Interviewer: The target is glucosamine 6-phosphate N-acetyltransferase: MSEVTLFDYNLISSEVQAALPAGYTLRPLRSGDYERGFLKVLEVLTEVGNHTKEEWLGEPRFIDGEIPDFTIAITDDKIDRVVAAGTIFVERKFVHKNGLVGHIEDIAVDANQQGKKLGLRIIQALKHIGAERGCYKVILDCSQKNIPFYEKCGFQQKEYEMAWYVPIAKAHL

The starting minibinder is: GEVDTSGLSPEARRIFDSLVEAFREDGPEALRRMFAFFDLGPDWVSEEEFRIIVEALNALAEDGEPLFDEDETMANYRQ

Predicted structure:
Amino acid sequence: MSEVTLFDYNLISSEVQAALPAGYTLRPLRSGDYERGFLKVLEVLTEVGNHTKEEWLGEPRFIDGEIPDFTIAITDDKIDRVVAAGTIFVERKFVHKNGLVGHIEDIAVDANQQGKKLGLRIIQALKHIGAERGCYKVILDCSQKNIPFYEKCGFQQKEYEMAWYVPIAKAHL
Amino acid sequence: GEVDTSGLSPEARRIFDSLVEAFREDGPEALRRMFAFFDLGPDWVSEEEFRIIVEALNALAEDGEPLFDEDETMANYRQ
């Protein structure tokens, strides 16, 4: 079975790809990234769970091209493994003349990948996607400790996140 | 050991304090993840500042095992 690519490679910045070291590829998520350890990279963020291959392939984002979620991966091509990932999704709003807002989520870098600026390259690529998709702004939430990194990436701290966790009756999983 | 960090610029100090906070609140693995995520280079801190930061972070380890291999880490900075 040939791999499915989440979205068109034309949304990937050639400048950002060129800034990566030799042997690293930045591209849209592909269905074969299940075997390349994509879900393991996300474990640095939070609980991921155990996906069967069928659950992975049934993900609507691989099936429905209208879903506005854009997940990218960086592979270490020598070992054919995902070593960094990030997502931008596009929110449709009525305000700002039916404006679009890009939301950066789930950025993760393998802790063993130092000196390659993978986090910076993920952010740069996601900002490019947001701009190409017509977002009038791109936003994210981060812990206070990460503010210096995102300021270096050109973001400004604006507001505070407020969270309400739905009370537990049974985890929806 | 004892590491003098008084020479860090204000920007380098903010970065160092964030990394120390990650270690103190969430442990050595959280620090390693955050350190790799920041991936400090010359546009962040000078080489001297980076060396001070790495030495000071390694000094946080109570058992004497450094959190980072200093030679490898300095080589990564210079890439």

Designer: Every structure and binding outcome here comes from computational prediction, not from measurement.

Interviewer: The first variant puts isoleucine in place of the binder's Arg33, which touches target Val44, and glutamate in place of loop residue Trp44, which lies against target Pro148, Phe149 and Lys152. Would it be predicted to bind less well than the start?

Designer: No, about as well, so the start remains the running best. Ile33 still touches target Val44. Glu44 gives up target Pro148 and Phe149 but forms salt bridges with Lys117 and Lys152, so charge pairing may offset the lost packing.

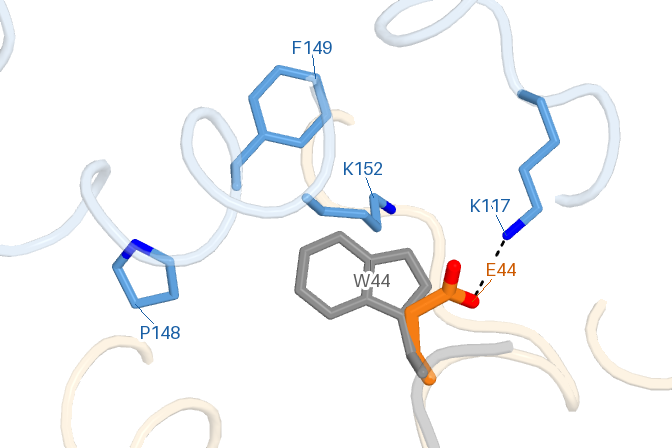
Glutamate (orange) in place of the binder's Trp44 (gray), with target Lys117, Pro148, Phe149 and Lys152 in blue. The close-ups each come from a single predicted structure, whose polar contacts are dashed; some don't hold up in repeat predictions, and the text doesn't count them.

Interviewer: In binder helix 1, Glu21 touches target Lys145 and Glu25 pairs with its charge. Loop residue Asp39 hydrogen-bonds to the target backbone at Gly115, Lys116 and Lys117. What happens to affinity with tyrosine in place of Glu21, lysine in place of Glu25 and histidine in place of Asp39?

Designer: Predicted affinity falls sharply, and no reliable complex emerges. Lys25 may repel target Lys145, and histidine probably suits backbone NH groups less than a carboxylate does, but the effects can't be separated.

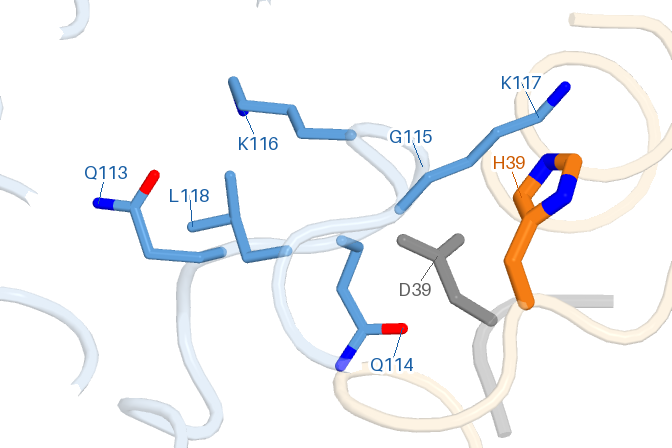
Histidine in place of the binder's Asp39, beside target Gln113 through Leu118.

Interviewer: Binder Asp26, in helix 1, only grazes target Lys145. Does a variant with glutamate in place of Asp26 bind less well in the prediction?

Designer: No, just as well, and it isn't kept. The longer side chain makes a salt bridge with target Lys145, while binder Glu21 and Met34 lose touch with that lysine. The gains and losses may cancel.

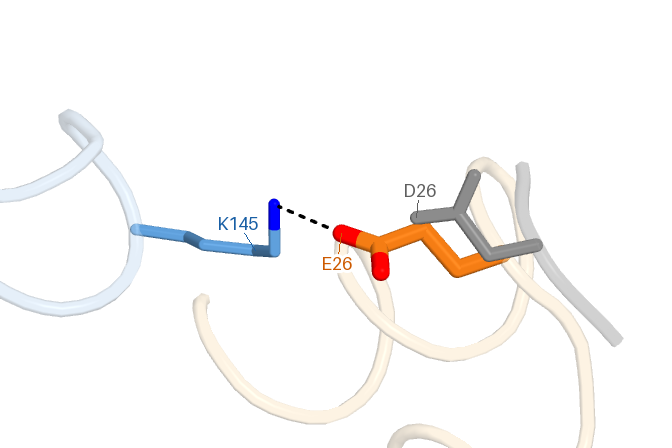
Glutamate in place of the binder's Asp26, with target Lys145.

Interviewer: Binder Met34, in helix 2, rests on target Lys145, and loop residue Asp43 makes a backbone hydrogen bond to target Lys152. What is the predicted effect of glutamine in place of Met34 and proline in place of Asp43?

Designer: Decline. It is large, and the binder's placement becomes uncertain. Proline restricts the backbone and could distort the loop, while glutamine adds polarity where methionine packs. Either could be responsible.

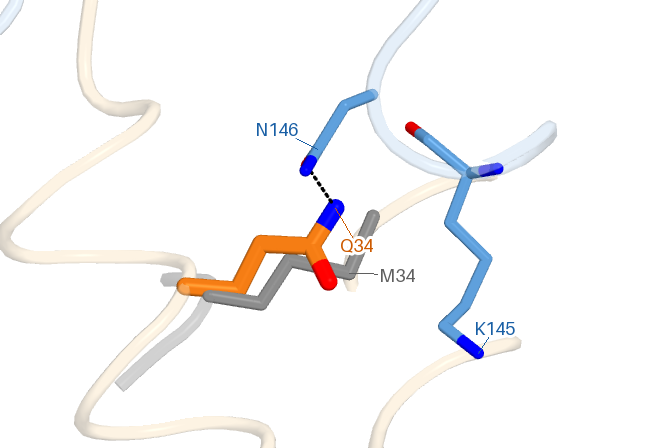
Glutamine in place of the binder's Met34, near target Lys145 and Asn146.

Interviewer: Within that binder loop, take tyrosine in place of Asp39, glutamine in place of Asp43 and phenylalanine in place of Trp44. The originals hold the target's Gly115 to Lys117 backbone, Lys152 and the Pro148 patch, respectively. Would this be expected to bind less well?

Designer: Yes, less well. Gln43 keeps the backbone bond, but Tyr39 leans on target Gly115 and Lys117 without hydrogen bonds, and Phe44 misses target Pro148. Both losses plausibly contribute.

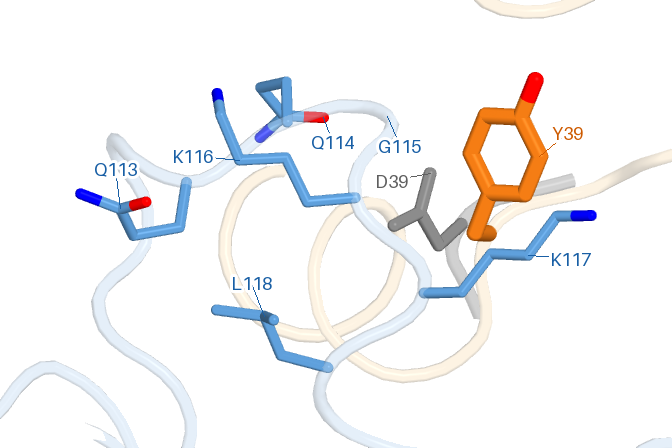
Tyrosine in place of the binder's Asp39, alongside target Gln113 through Leu118.

Interviewer: Binder Asn76, in helix 4, sits against target Gln114 and Gly115. What happens to affinity with alanine in place of Asn76?

Designer: Computed affinity rises, making this the running best. Ala76 keeps only target Gln114, which binder Asp39 now touches too. A small, helix-favoring side chain may help the binder settle against this target loop.

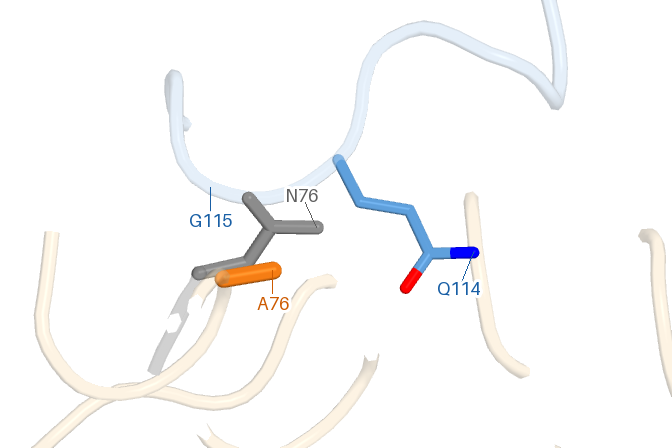
Alanine in place of the binder's Asn76, with target Gln114 and Gly115.

Interviewer: Binder Ser18, in helix 1, now hydrogen-bonds to the backbone of target Lys145, whose side chain pairs with binder Glu25. With tyrosine in place of Ser18 and serine in place of Glu25, is predicted binding weaker than for the running best?

Designer: No, it is about equal, and neither mutation is kept. Tyr18 hydrogen-bonds to target Gln144 and lies across it, Lys145 and Pro148, while Ser25 hardly reaches the lysine. The ring's contacts may compensate for the missing salt bridge.

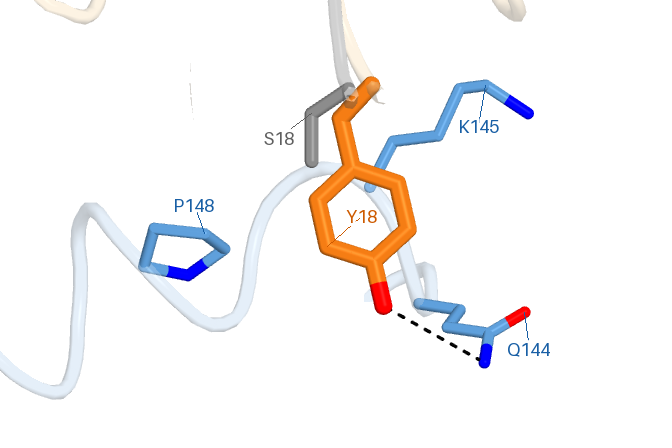
Tyrosine in place of the binder's Ser18, with target Gln144, Lys145 and Pro148.

Interviewer: Next come alanine in place of Ser18, aspartate in place of Ala61 in a loop, and alanine in place of Glu72 in helix 4. Only the serine has a steady target contact, with Lys145. What is the predicted consequence?

Designer: Decline. Ala18 still touches target Lys145 but has no hydroxyl to bond with its backbone. That may be the cost, although the other mutations, still without steady contacts, could affect the binder's fold.

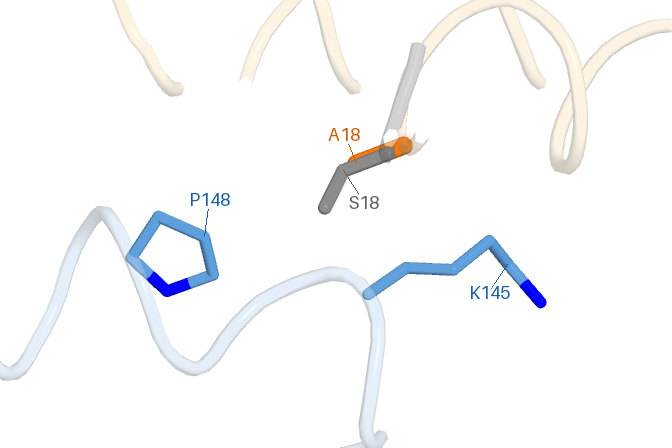
Alanine in place of the binder's Ser18, near target Lys145 and Pro148.

Interviewer: Binder Met34 meets target Lys145, binder Trp44 covers the Pro148 patch, and binder Ala76 meets target Gln114. Would glutamine in place of Met34, isoleucine in place of Trp44 and histidine in place of Ala76 weaken modelled binding?

Designer: Yes, greatly, leaving no dependable structure to read contacts from. Both variants with Gln34 fare badly, which casts suspicion on it, but losing the broad tryptophan ring or crowding position 76 could also matter.

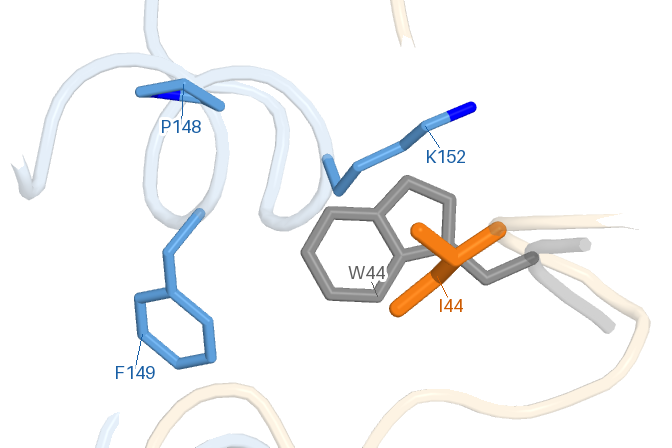
Isoleucine in place of the binder's Trp44, with target Pro148, Phe149 and Lys152.

Interviewer: Binder Ser18 and Ala22 both contact target Lys145, and binder Ala76 contacts target Gln114. What happens to affinity with alanine in place of Ser18, glycine in place of Ala22 and leucine in place of Ala76?

Designer: Predicted affinity falls. Leu76 retains its contact, but Ala18 loses the hydrogen bond, and Gly22 scarcely meets the lysine and may loosen helix 1. New bonds from binder Asp26 to target Lys145 and binder Gln79 to target Gly115 apparently don't compensate.

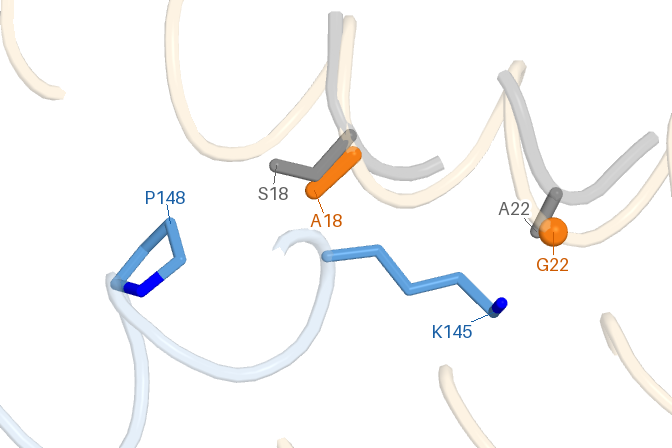
Alanine in place of the binder's Ser18 and glycine in place of Ala22, with target Lys145 and Pro148.

Interviewer: Consider phenylalanine in place of Trp44, on the target's Pro148 patch, with isoleucine in place of Phe50, a helix 3 residue lacking stable target contact. Does this variant bind less well in the prediction?

Designer: Yes, far less well, despite added salt bridges from binder Glu11 and Asp39. Phe44 keeps target Phe149 and Lys152 but loses Pro148. Ile50 stays off the interface, so contacts may not explain the whole drop; the binder's internal packing could suffer.

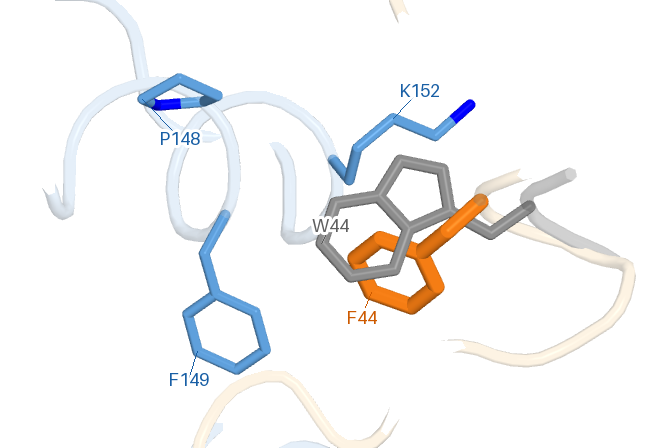
Phenylalanine in place of the binder's Trp44, with target Pro148, Phe149 and Lys152.

Interviewer: In binder helix 2, Ala36 touches target Ala111 and Gln114, and Phe38 touches target Asn146 and Phe149. Binder Asp39 grips the target loop's backbone. What verdict describes the predicted effect of isoleucine in place of Ala36, tyrosine in place of Phe38 and proline in place of Asp39?

Designer: Decline. It is steep, with no trustworthy binding arrangement. Proline cannot reproduce aspartate's hydrogen bonds, and the other two mutations add bulk where space may be tight.

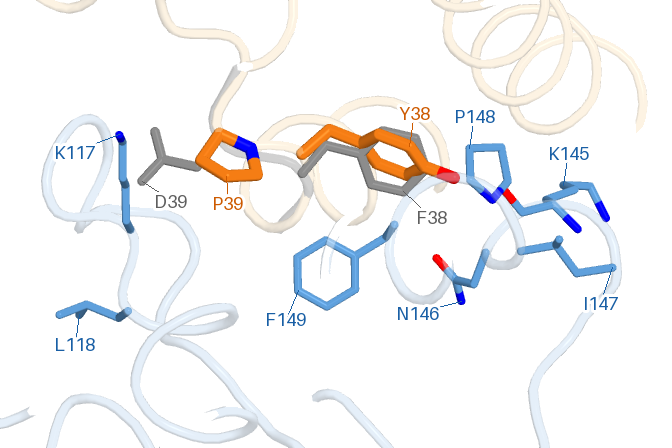
Proline in place of the binder's Asp39 and tyrosine in place of Phe38, overlaid on the earlier design's pose, with target Lys117, Leu118 and Lys145 through Phe149.

Interviewer: Another variant has threonine in place of Met34, which rests on target Lys145, and methionine in place of Leu40, a loop residue without consistent target contact. Would it be expected to bind less well?

Designer: No, better, and it becomes the running best. Thr34 still meets target Lys145, and Met40 has no steady partner. Binder Ser18 and Phe38 gain target Pro148, and binder Phe37 gains target Asn146, although the lysine loses its bonds to binder Ser18 and Glu25. The helices may seat more snugly through either mutation.

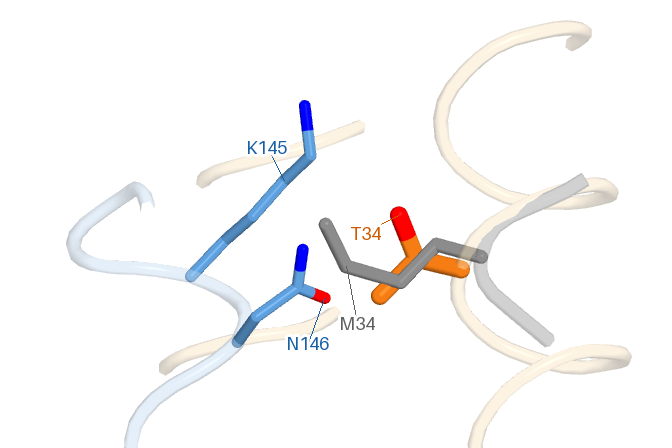
Threonine in place of the binder's Met34, near target Lys145 and Asn146.

Interviewer: Binder Asp26 skims target Lys145, Ala30 in binder helix 2 has no lasting contact, and binder Ala76 touches target Gln114. What happens to affinity with glutamate in place of both Asp26 and Ala30, and asparagine in place of Ala76?

Designer: Modelled affinity rises, and all three enter the running best. Both glutamates form salt bridges with target Lys145, Glu30 also lies along it, and Asn76 keeps target Gln114. Since Glu26 alone makes little difference in the starting design, Glu30 or the pair is a plausible cause.

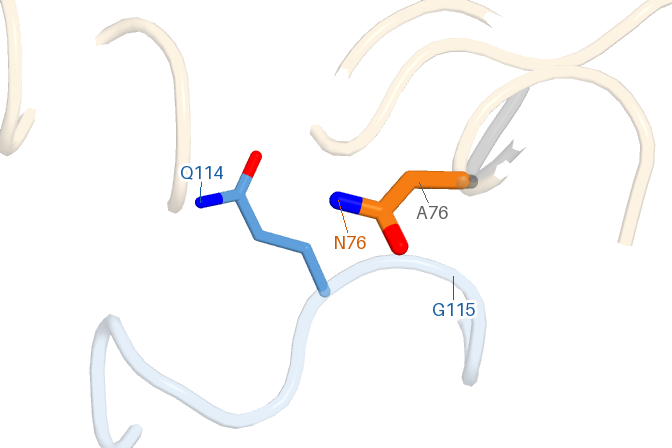
Asparagine in place of the binder's Ala76, with target Gln114 and Gly115.

Interviewer: Now take asparagine in place of Pro28 in helix 2, leucine in place of Phe50 and alanine in place of Asn76. Of the originals, only Asn76 steadily touches the target, at Gln114. Is predicted binding weaker?

Designer: Yes, weaker. Ala76 keeps that contact, but target Lys145 trades binder Glu26 for Glu25 and loses binder Thr34, while binder Phe38 leaves target Pro148. Given Ala76's earlier benefit on its own, the mutations away from the interface may be shifting the helices.

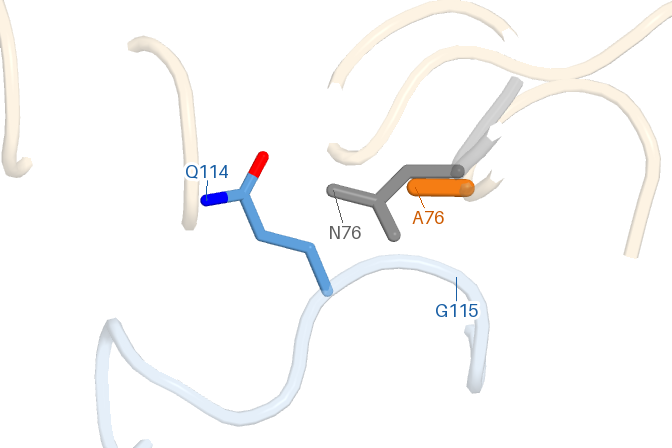
Alanine in place of the binder's Asn76, beside target Gln114 and Gly115.

Interviewer: Binder Ser18 now touches target Lys145 and Pro148, with binder Trp44 and Asn76 on their usual partners. Give a verdict on the predicted effect of glycine in place of Ser18, phenylalanine in place of Trp44 and alanine in place of Asn76.

Designer: Decline. Ala76 holds target Gln114, but Gly18, Phe44 and the unchanged binder Phe38 all lose target Pro148. Uncovering that proline is a likely cost, and glycine may also destabilize the helix.

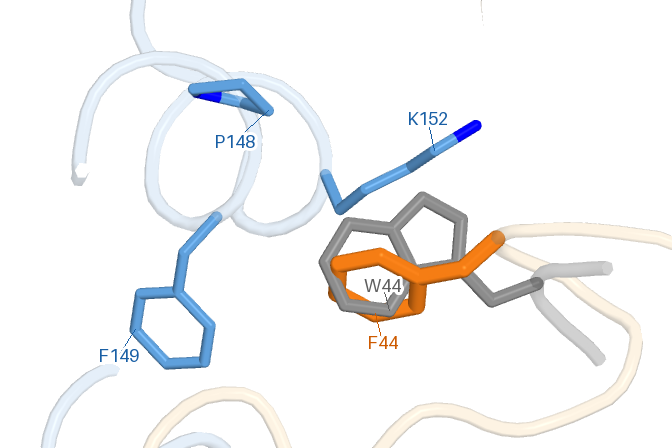
Phenylalanine in place of the binder's Trp44, near target Pro148, Phe149 and Lys152.

Interviewer: The binder's C-terminal Gln79 touches target Gly115 and hydrogen-bonds to Lys116. Would serine in place of Gln79 be predicted to bind less well?

Designer: No, about as well, so the running best stands. Ser79 keeps target Gly115 and loses the hydrogen bond, suggesting that this bond at the chain's end contributes little.

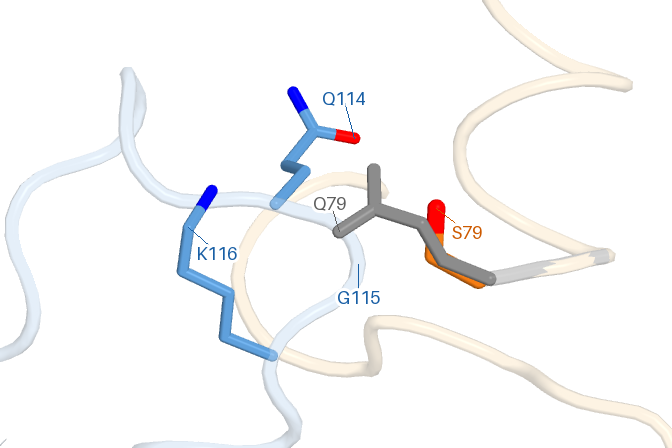
Serine in place of the binder's Gln79, with target Gln114, Gly115 and Lys116.

Interviewer: Which design is best overall?

Designer: The one with glutamate in place of Asp26 and Ala30, threonine in place of Met34 and methionine in place of Leu40, with Asn76 restored. It is predicted to bind far better than the start, through a confidently modelled interface: GEVDTSGLSPEARRIFDSLVEAFREEGPEELRRTFAFFDMGPDWVSEEEFRIIVEALNALAEDGEPLFDEDETMANYRQ

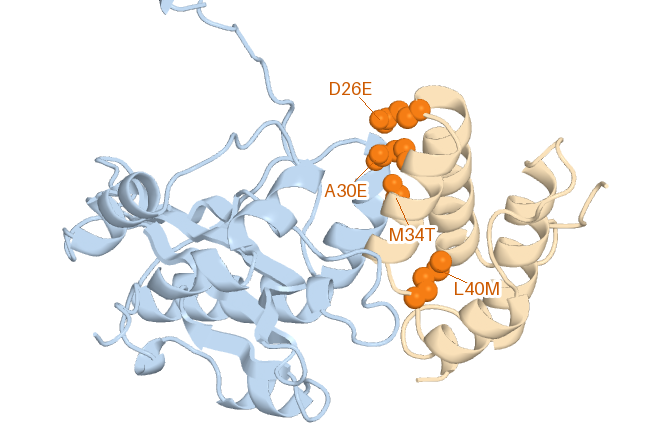
The final complex, with the target pale blue, the binder pale orange and side chains that differ from the start as orange spheres.

Interviewer: What does this target want from a binder?

Designer: The predictions favor an aromatic center. Binder Phe37 lies against target Ile107, Val109, Asn146, Phe149 and Tyr150, though no variant tests it, and binder Phe38 and Trp44 cover target Pro148 and Phe149. Glutamate at 44 appears tolerable, perhaps because it reaches nearby lysines.

Around that center they favor acidic binder residues: Asp39 for the target's Gly115 to Lys117 backbone, Glu26 and Glu30 for target Lys145, and Asp43 for target Lys152. They also favor threonine at 34 together with methionine at 40, serine or tyrosine at 18, and alanine or asparagine at 76.

They disfavor replacing binder Asp39 or Phe50, and using glutamine at 34, phenylalanine or isoleucine at 44, alanine at 18 or glycine in helix 1. Each of those cautions rests on variants with several mutations.